Interviewer: The target is a DUF982 domain-containing protein from an unclassified Labrys, with this sequence: MWRRCAMNDITWTHPVKFETGVGTFRVAASPEEAANVLLNHWPIEGGDKHLLARKACLDALAGAVPADLARKAFIEACDEAGMYVMQ

The starting minibinder is: NKHHKKKKISIKELLKIVRAIILRIILIRRRSGSSISTIETIIKKAIKSVIAILVREGLLSPLSPKEREEVERYIEEKIEFYLKLL

Co-folded model of the target and the binder:
């Protein structure tokens, strides 16, 4: 029972690889890694998609939405910030 | 039997339980509009209660002072991080 409650290591089957600066790429393989990038390593002042991605990552971490919704929201935030996302 | 004995929860496994509690309470209370200070109080009380239950049930050894400090730092760090997402 308690071990089931502790199982919060949510990851994406397909990590997001994205450019954060000239010649600099990062990988976010989970909503938690993406949340860290959104809060601590974002290249511009956040916009609407940045806010939506933060909320989606929190929701996914808490199990309220599928992890893929957070992944999509994170990619949309990268696009808003002008960051290239590798497919 | 030493290789198959029932294992108590390690400090690492406890921190995963703590993380789950933090995330769930933050999500629930965000939707209800609770203040940050109220959320922190609720989280800390819930975790203290869970630890007490786990120790009482024999699933967790009583925490040493050093382990207690580690748990408290983890709680504060994760609350701060996840609340910034709000």

Where do they meet?

Designer: Binder helices 1 and 3 cover a largely nonpolar patch formed by the target's Ala35, Leu39, Leu58, Leu61 and Ala62. Around it, the target's Asp9, Glu32 and Asp59 pair with positively charged binder side chains. Every complex here is modeled, so the binding outcomes are predictions, not measurements.

Interviewer: What does Phe81Val do in helix 3?

Designer: It makes a poorer predicted binder. The ring lies across the target's Ala35, Asn36 and Leu39, while valine only grazes Leu39, apparently too short to cover that surface. The starting sequence remains the working design.

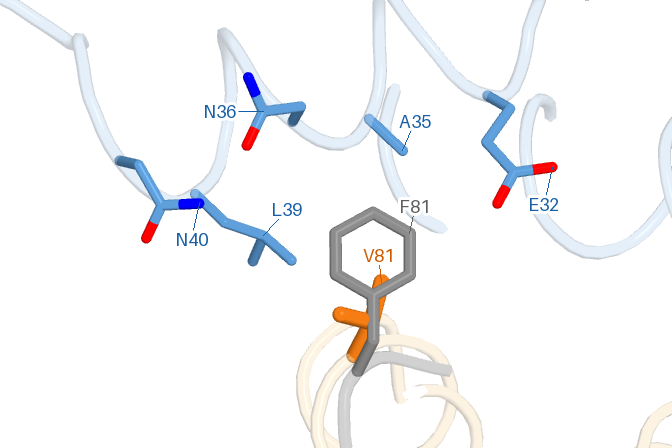
Phe81Val near target Ala35, Asn36 and Leu39, with the old side chain gray, the new one orange and target residues blue. In every panel, a dashed line is a polar contact in that particular model; the text counts only contacts that most of the models share.

Interviewer: And Val50Ala + Lys84Arg?

Designer: That mutant is a better predicted binder and becomes the working design. Lys84 rests on target Leu39, its backbone hydrogen-bonded to Arg54. Arginine lacks that bond but keeps the packing and hydrogen-bonds to the target's Leu39 backbone and Asn40. Binder Tyr82 also gains contact with target Leu61, while position 50, in helix 2, gives up a faint touch on target Trp2. Arginine's new bonds are a plausible cause, though the mutations come together.

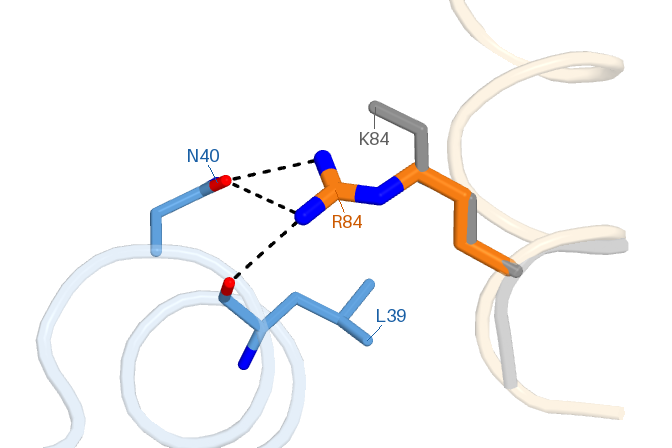
Lys84Arg beside target Leu39 and Asn40.

Interviewer: How does Phe81Val fare on this background?

Designer: It is far less likely to bind, by the model. Here the ring covers the target's Glu32 as well as Ala35, Asn36 and Leu39, and valine again just brushes Leu39.

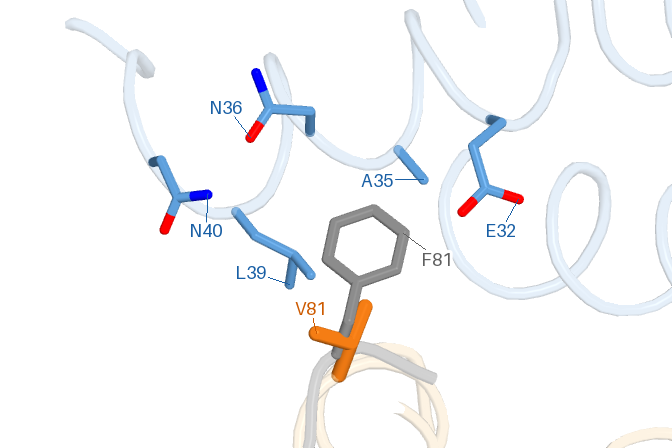
Phe81Val with target Glu32, Ala35, Asn36 and Leu39.

Interviewer: What about Arg84Tyr?

Designer: It is predicted to be very damaging. Tyrosine still packs against target Leu39, and its backbone bonds to Arg54, but the hydrogen bonds to Leu39 and Asn40 disappear. Binder Tyr82 also leaves target Leu61. A rigid ring seems unable to replace arginine's flexible reach and hydrogen-bond donors.

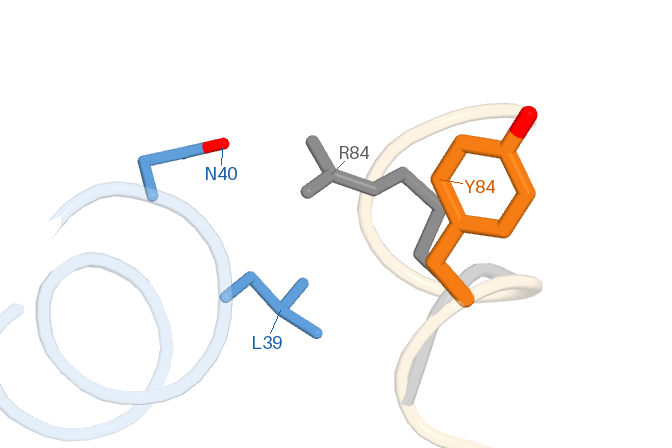
Arg84Tyr next to target Leu39 and Asn40.

Interviewer: What happens with Leu27Val in helix 1?

Designer: The mutation is predicted to be advantageous, and it joins the working design. Leucine contacts target Ala62, whereas valine contacts both Ala62 and Leu58. The compact, branched side chain may simply nest better against the target's helix.

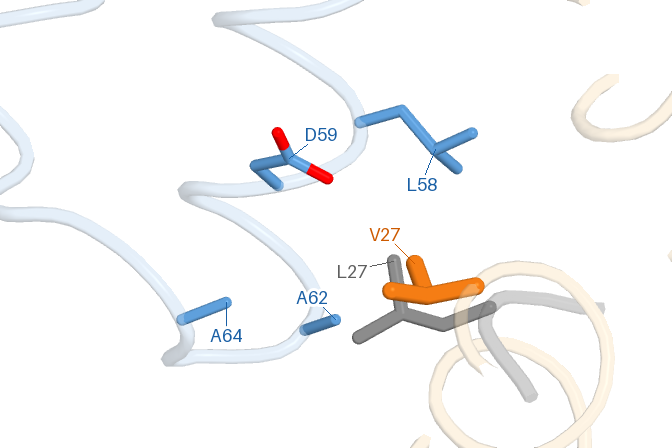
Leu27Val near target Leu58 and Ala62.

Interviewer: And Ile21Thr + Phe81Met?

Designer: This is a poorer predicted binder. Position 21 has no lasting target contact either way. Methionine reaches the target's Glu32, Ala35 and Asn36 but misses Leu39, and binder Val27 loses target Leu58. A flexible chain may only partly replace the ring, though threonine could contribute by weakening helix 1.

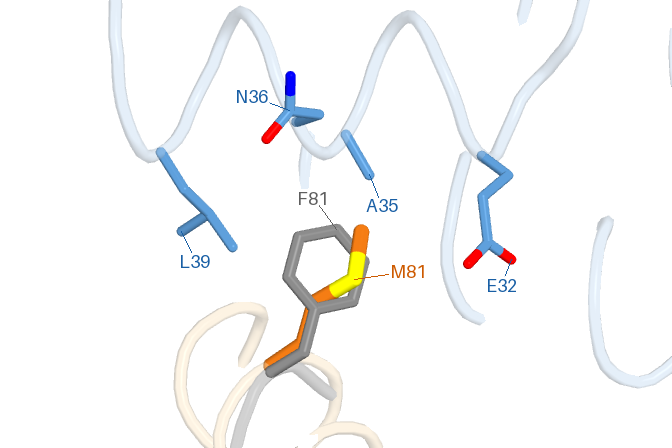
Phe81Met with target Glu32, Ala35, Asn36 and Leu39.

Interviewer: How about Ile26Asn + Phe81Thr + Leu86Phe?

Designer: Together they are predicted to be highly damaging. Polar Asn26 hardly reaches target Leu58, where isoleucine packs, and Thr81 keeps only Leu39. The terminal Phe86 trades a backbone bond to target Arg54 for packing on Leu51 and Lys55. Binder Val27 also loses its contacts, so the new packing probably cannot offset the thinner coverage of the central patch.

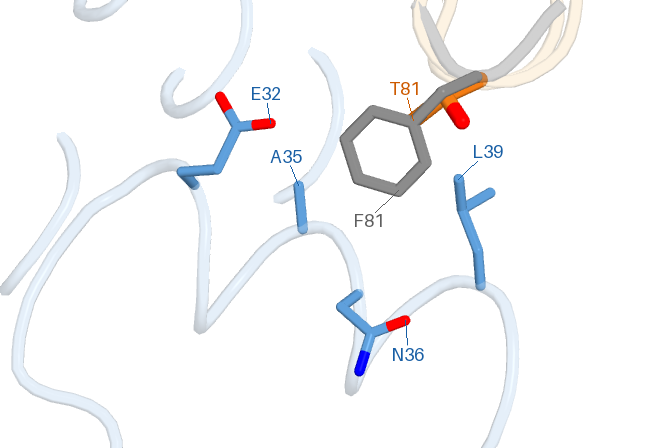
Phe81Thr near target Ala35, Asn36 and Leu39.

Interviewer: What comes of Ala20Lys + Leu85Val + Leu86Val?

Designer: A much poorer predicted binder. Leu85 spans the target's Ala35, Leu39, Arg54 and Leu58, and the shorter valine loses Leu39. Val86 picks up target Leu58, while Lys20 skims Ala62. The salt bridge to target Asp59 passes from binder Arg30 to Arg31, which sits near the like-charged target Lys55. No single mutation can be blamed.

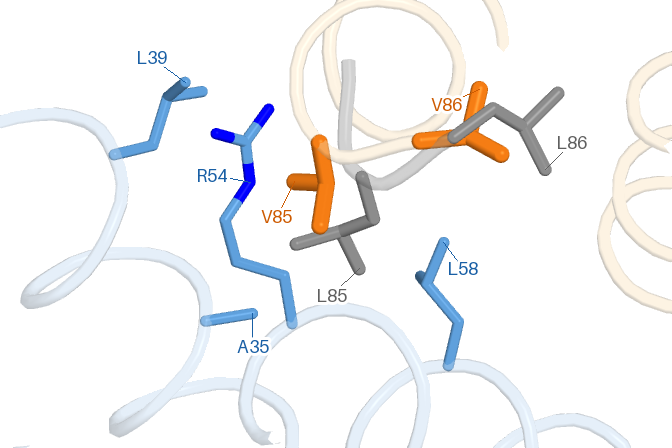
Leu85Val + Leu86Val with target Ala35, Leu39, Arg54 and Leu58.

Interviewer: And Lys16Glu + Arg24Tyr + Leu85Ser?

Designer: By the model, this mutant is far less likely to bind, and it has no reliable placement on the target. In the working design, Lys16 and Arg24 make only glancing contacts, whereas Leu85 is well embedded. Swapping it for small, polar serine is the likeliest cause, though the altered charges may matter too.

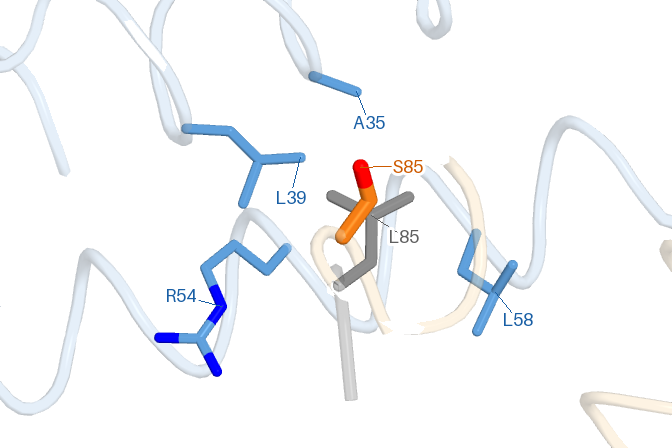
Leu85Ser laid onto the earlier design's pose, near target Ala35, Leu39, Arg54 and Leu58.

Interviewer: What about Ile21Arg + Leu23Ile + Arg84Tyr?

Designer: The combination is predicted to be very damaging. Position 21 stays off the target, and Ile23 keeps leucine's packing on target Leu61 and Ala62. Tyr84 again lacks the hydrogen bonds to target Leu39 and Asn40. Since that mutation does great harm alone, it could explain the result.

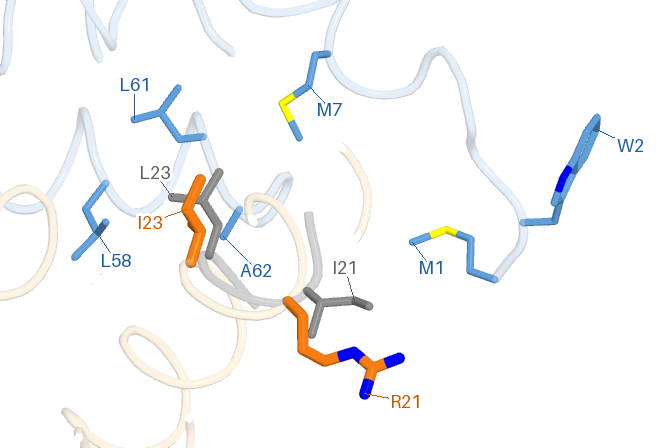
Leu23Ile + Ile21Arg with target residues including Trp2, Leu58, Leu61 and Ala62.

Interviewer: How does Arg84Ser + Leu85Asp do?

Designer: It is a far poorer predicted binder, with no convincing bound arrangement. Serine presumably cannot reach arginine's partners, and aspartate would put a charge where leucine meets the target's nonpolar Ala35, Leu39 and Leu58.

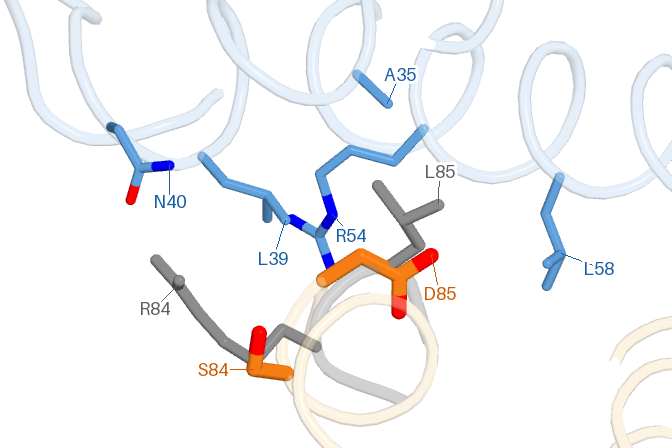
Arg84Ser + Leu85Asp laid onto the earlier design's pose, beside target Leu39, Asn40, Arg54 and Leu58.

Interviewer: And Glu77Arg in helix 3?

Designer: It is predicted to be tolerated, with no real gain, so it is not kept. Neither side chain holds a contact with the target, which may be why reversing the charge matters so little.

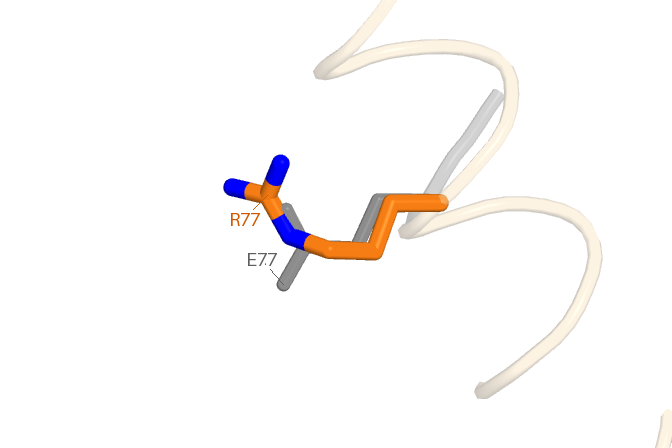
Glu77Arg, with no target residue close enough to be drawn.

Interviewer: What does Arg19Lys do in helix 1?

Designer: The mutant is about as likely to bind, by the model, and the working design keeps arginine. Both side chains form a salt bridge with target Glu32, suggesting that either long, positive residue serves.

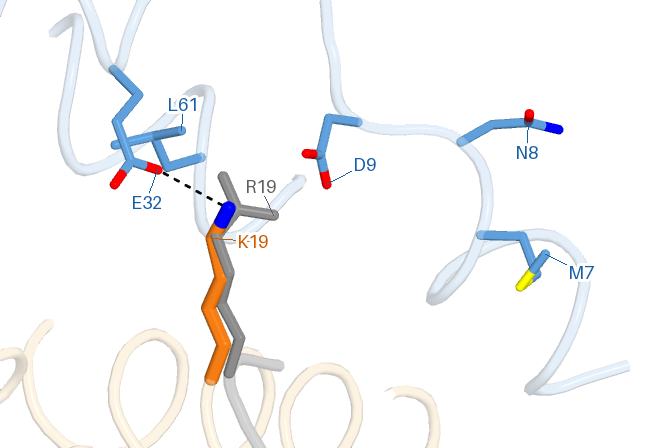
Arg19Lys near target Asn8, Asp9 and Glu32.

Interviewer: And Leu23Arg + Phe81Ile?

Designer: That pair is predicted to be severely damaging, and the binder shifts on the target. Arg23 leaves target Leu61 for Leu58, Ala62 and Ala64, and pairs with Asp59. Ile81 scarcely meets target Leu39. Helix 1 gains contacts near the target's N-terminus, but binder Arg19 loses its salt bridge and Val27 its packing. The new contacts appear to be poor compensation.

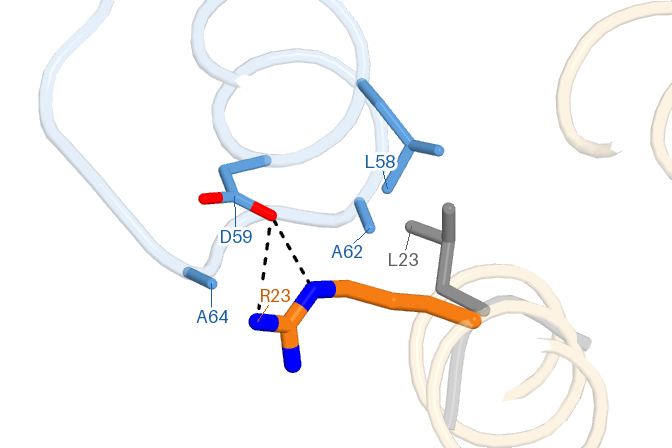
Leu23Arg with the old binder laid onto the new pose, near target Leu58, Asp59, Ala62 and Ala64.

Interviewer: What about Arg19His?

Designer: It gives a much poorer predicted binder. Histidine is shorter and mostly uncharged, and the salt bridge to target Glu32 vanishes. Binder Tyr82 also stops packing on Glu32 and picks up Leu58. Since lysine is tolerated, I infer that this position needs positive charge with enough reach.

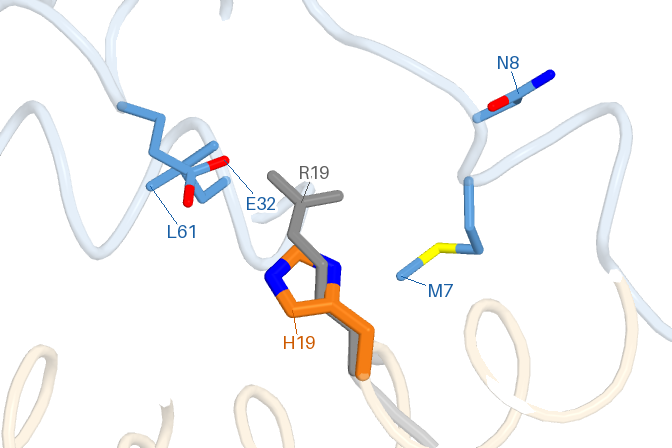
Arg19His near target Asn8, Glu32 and Leu61.

Interviewer: How does Lys16Arg fare?

Designer: It is predicted to be tolerated, without improvement, and is not carried forward. Lysine brushes Ala6 and Met7 in the target's loop. Arginine extends to Asn8 and Asp9, but just as lightly, which seems too little to matter.

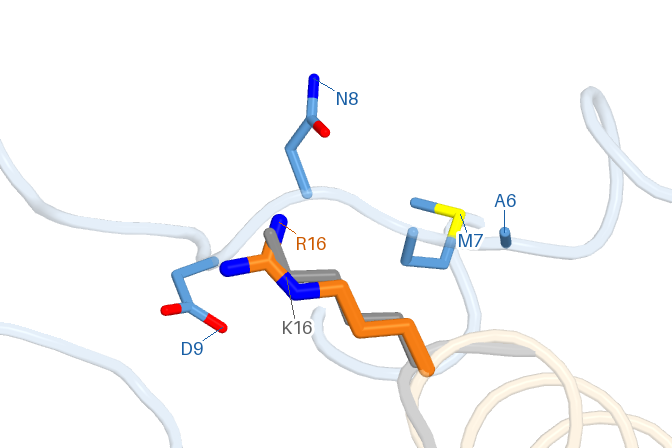
Lys16Arg beside target Ala6, Met7, Asn8 and Asp9.

Interviewer: And Arg84Pro?

Designer: The model makes it far less likely to bind. Proline retains packing on target Leu39 but cannot donate arginine's hydrogen bonds. Binder Leu85 also loses its backbone bond to target Arg54, perhaps because proline distorts the end of helix 3.

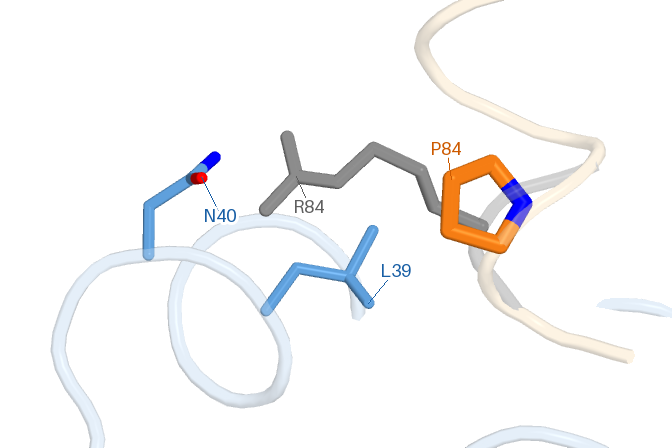
Arg84Pro next to target Leu39 and Asn40.

Interviewer: What happens with Phe81Val + Arg84Tyr?

Designer: It is a far poorer predicted binder, and the model finds no dependable pose. Each mutation is harmful alone. Together they presumably strip both the ring's packing and arginine's hydrogen bonds from the area around target Leu39.

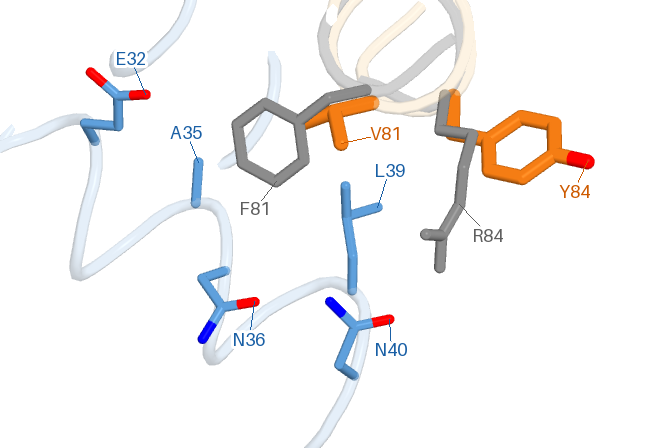
Phe81Val + Arg84Tyr near target Ala35, Asn36, Leu39 and Asn40.

Interviewer: And Arg19Lys + Ile39Thr + Ile75Ala?

Designer: This mutant is a better predicted binder and becomes the working design. Lys19 keeps the salt bridge to target Glu32 and adds packing on Asn8. Binder positions 39 and 75, in helices 2 and 3, make no stable target contact before or after. Arg19Lys alone is neutral, so the other mutations probably contribute, but the contacts do not show how.

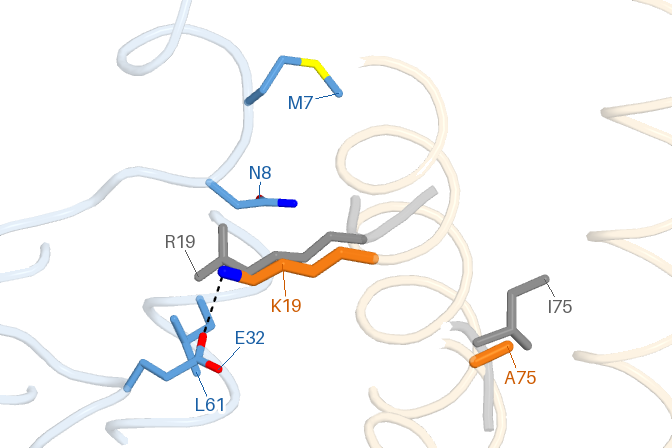
Arg19Lys + Ile75Ala with target Met7, Asn8, Glu32 and Leu61.

Interviewer: Which design is best overall?

Designer: That one, carrying Arg19Lys + Leu27Val + Ile39Thr + Val50Ala + Ile75Ala + Lys84Arg. It is a far better predicted binder than the start, with a confidently modeled interface. Its sequence is: NKHHKKKKISIKELLKIVKAIILRIIVIRRRSGSSISTTETIIKKAIKSAIAILVREGLLSPLSPKEREEVERYAEEKIEFYLRLL

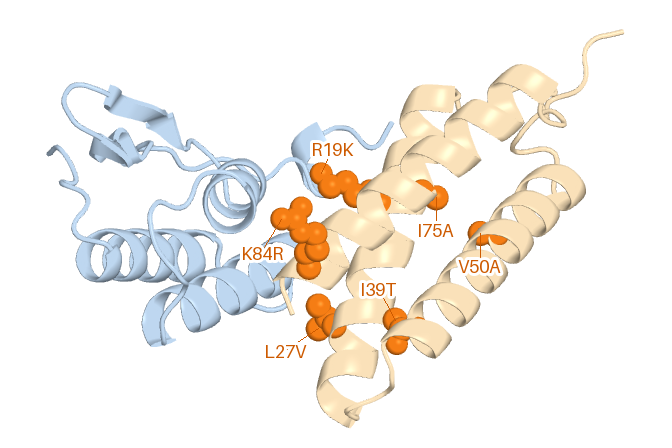
The whole final complex, with the target pale blue, the binder pale orange and side chains that differ from the start as orange spheres.

Interviewer: So what does this target want from a binder?

Designer: The predictions favor a nonpolar center with long, positive side chains around it. On binder helix 3, that means an aromatic Phe81 across target Ala35, Asn36 and Leu39, and Arg84 hydrogen-bonding to Leu39 and Asn40. Leu85 bridges the two target helices, although it is only ever changed alongside other positions. On helix 1, Leu23, Ile26 and a compact Val27 cover target Leu58, Leu61 and Ala62.

At the rim, the predictions favor lysine or arginine at binder position 19 to pair with target Glu32, which binder Lys78 and Tyr82 also engage. Binder Lys16 and Arg30 meet target Asp9 and Asp59 in the final model.

They argue against smaller side chains at 81, tyrosine or proline at 84, and histidine at 19. Less certainly, since the evidence comes from combined mutations, it seems best to avoid shortening Leu85 or putting polar or charged residues at 23, 26 and 85.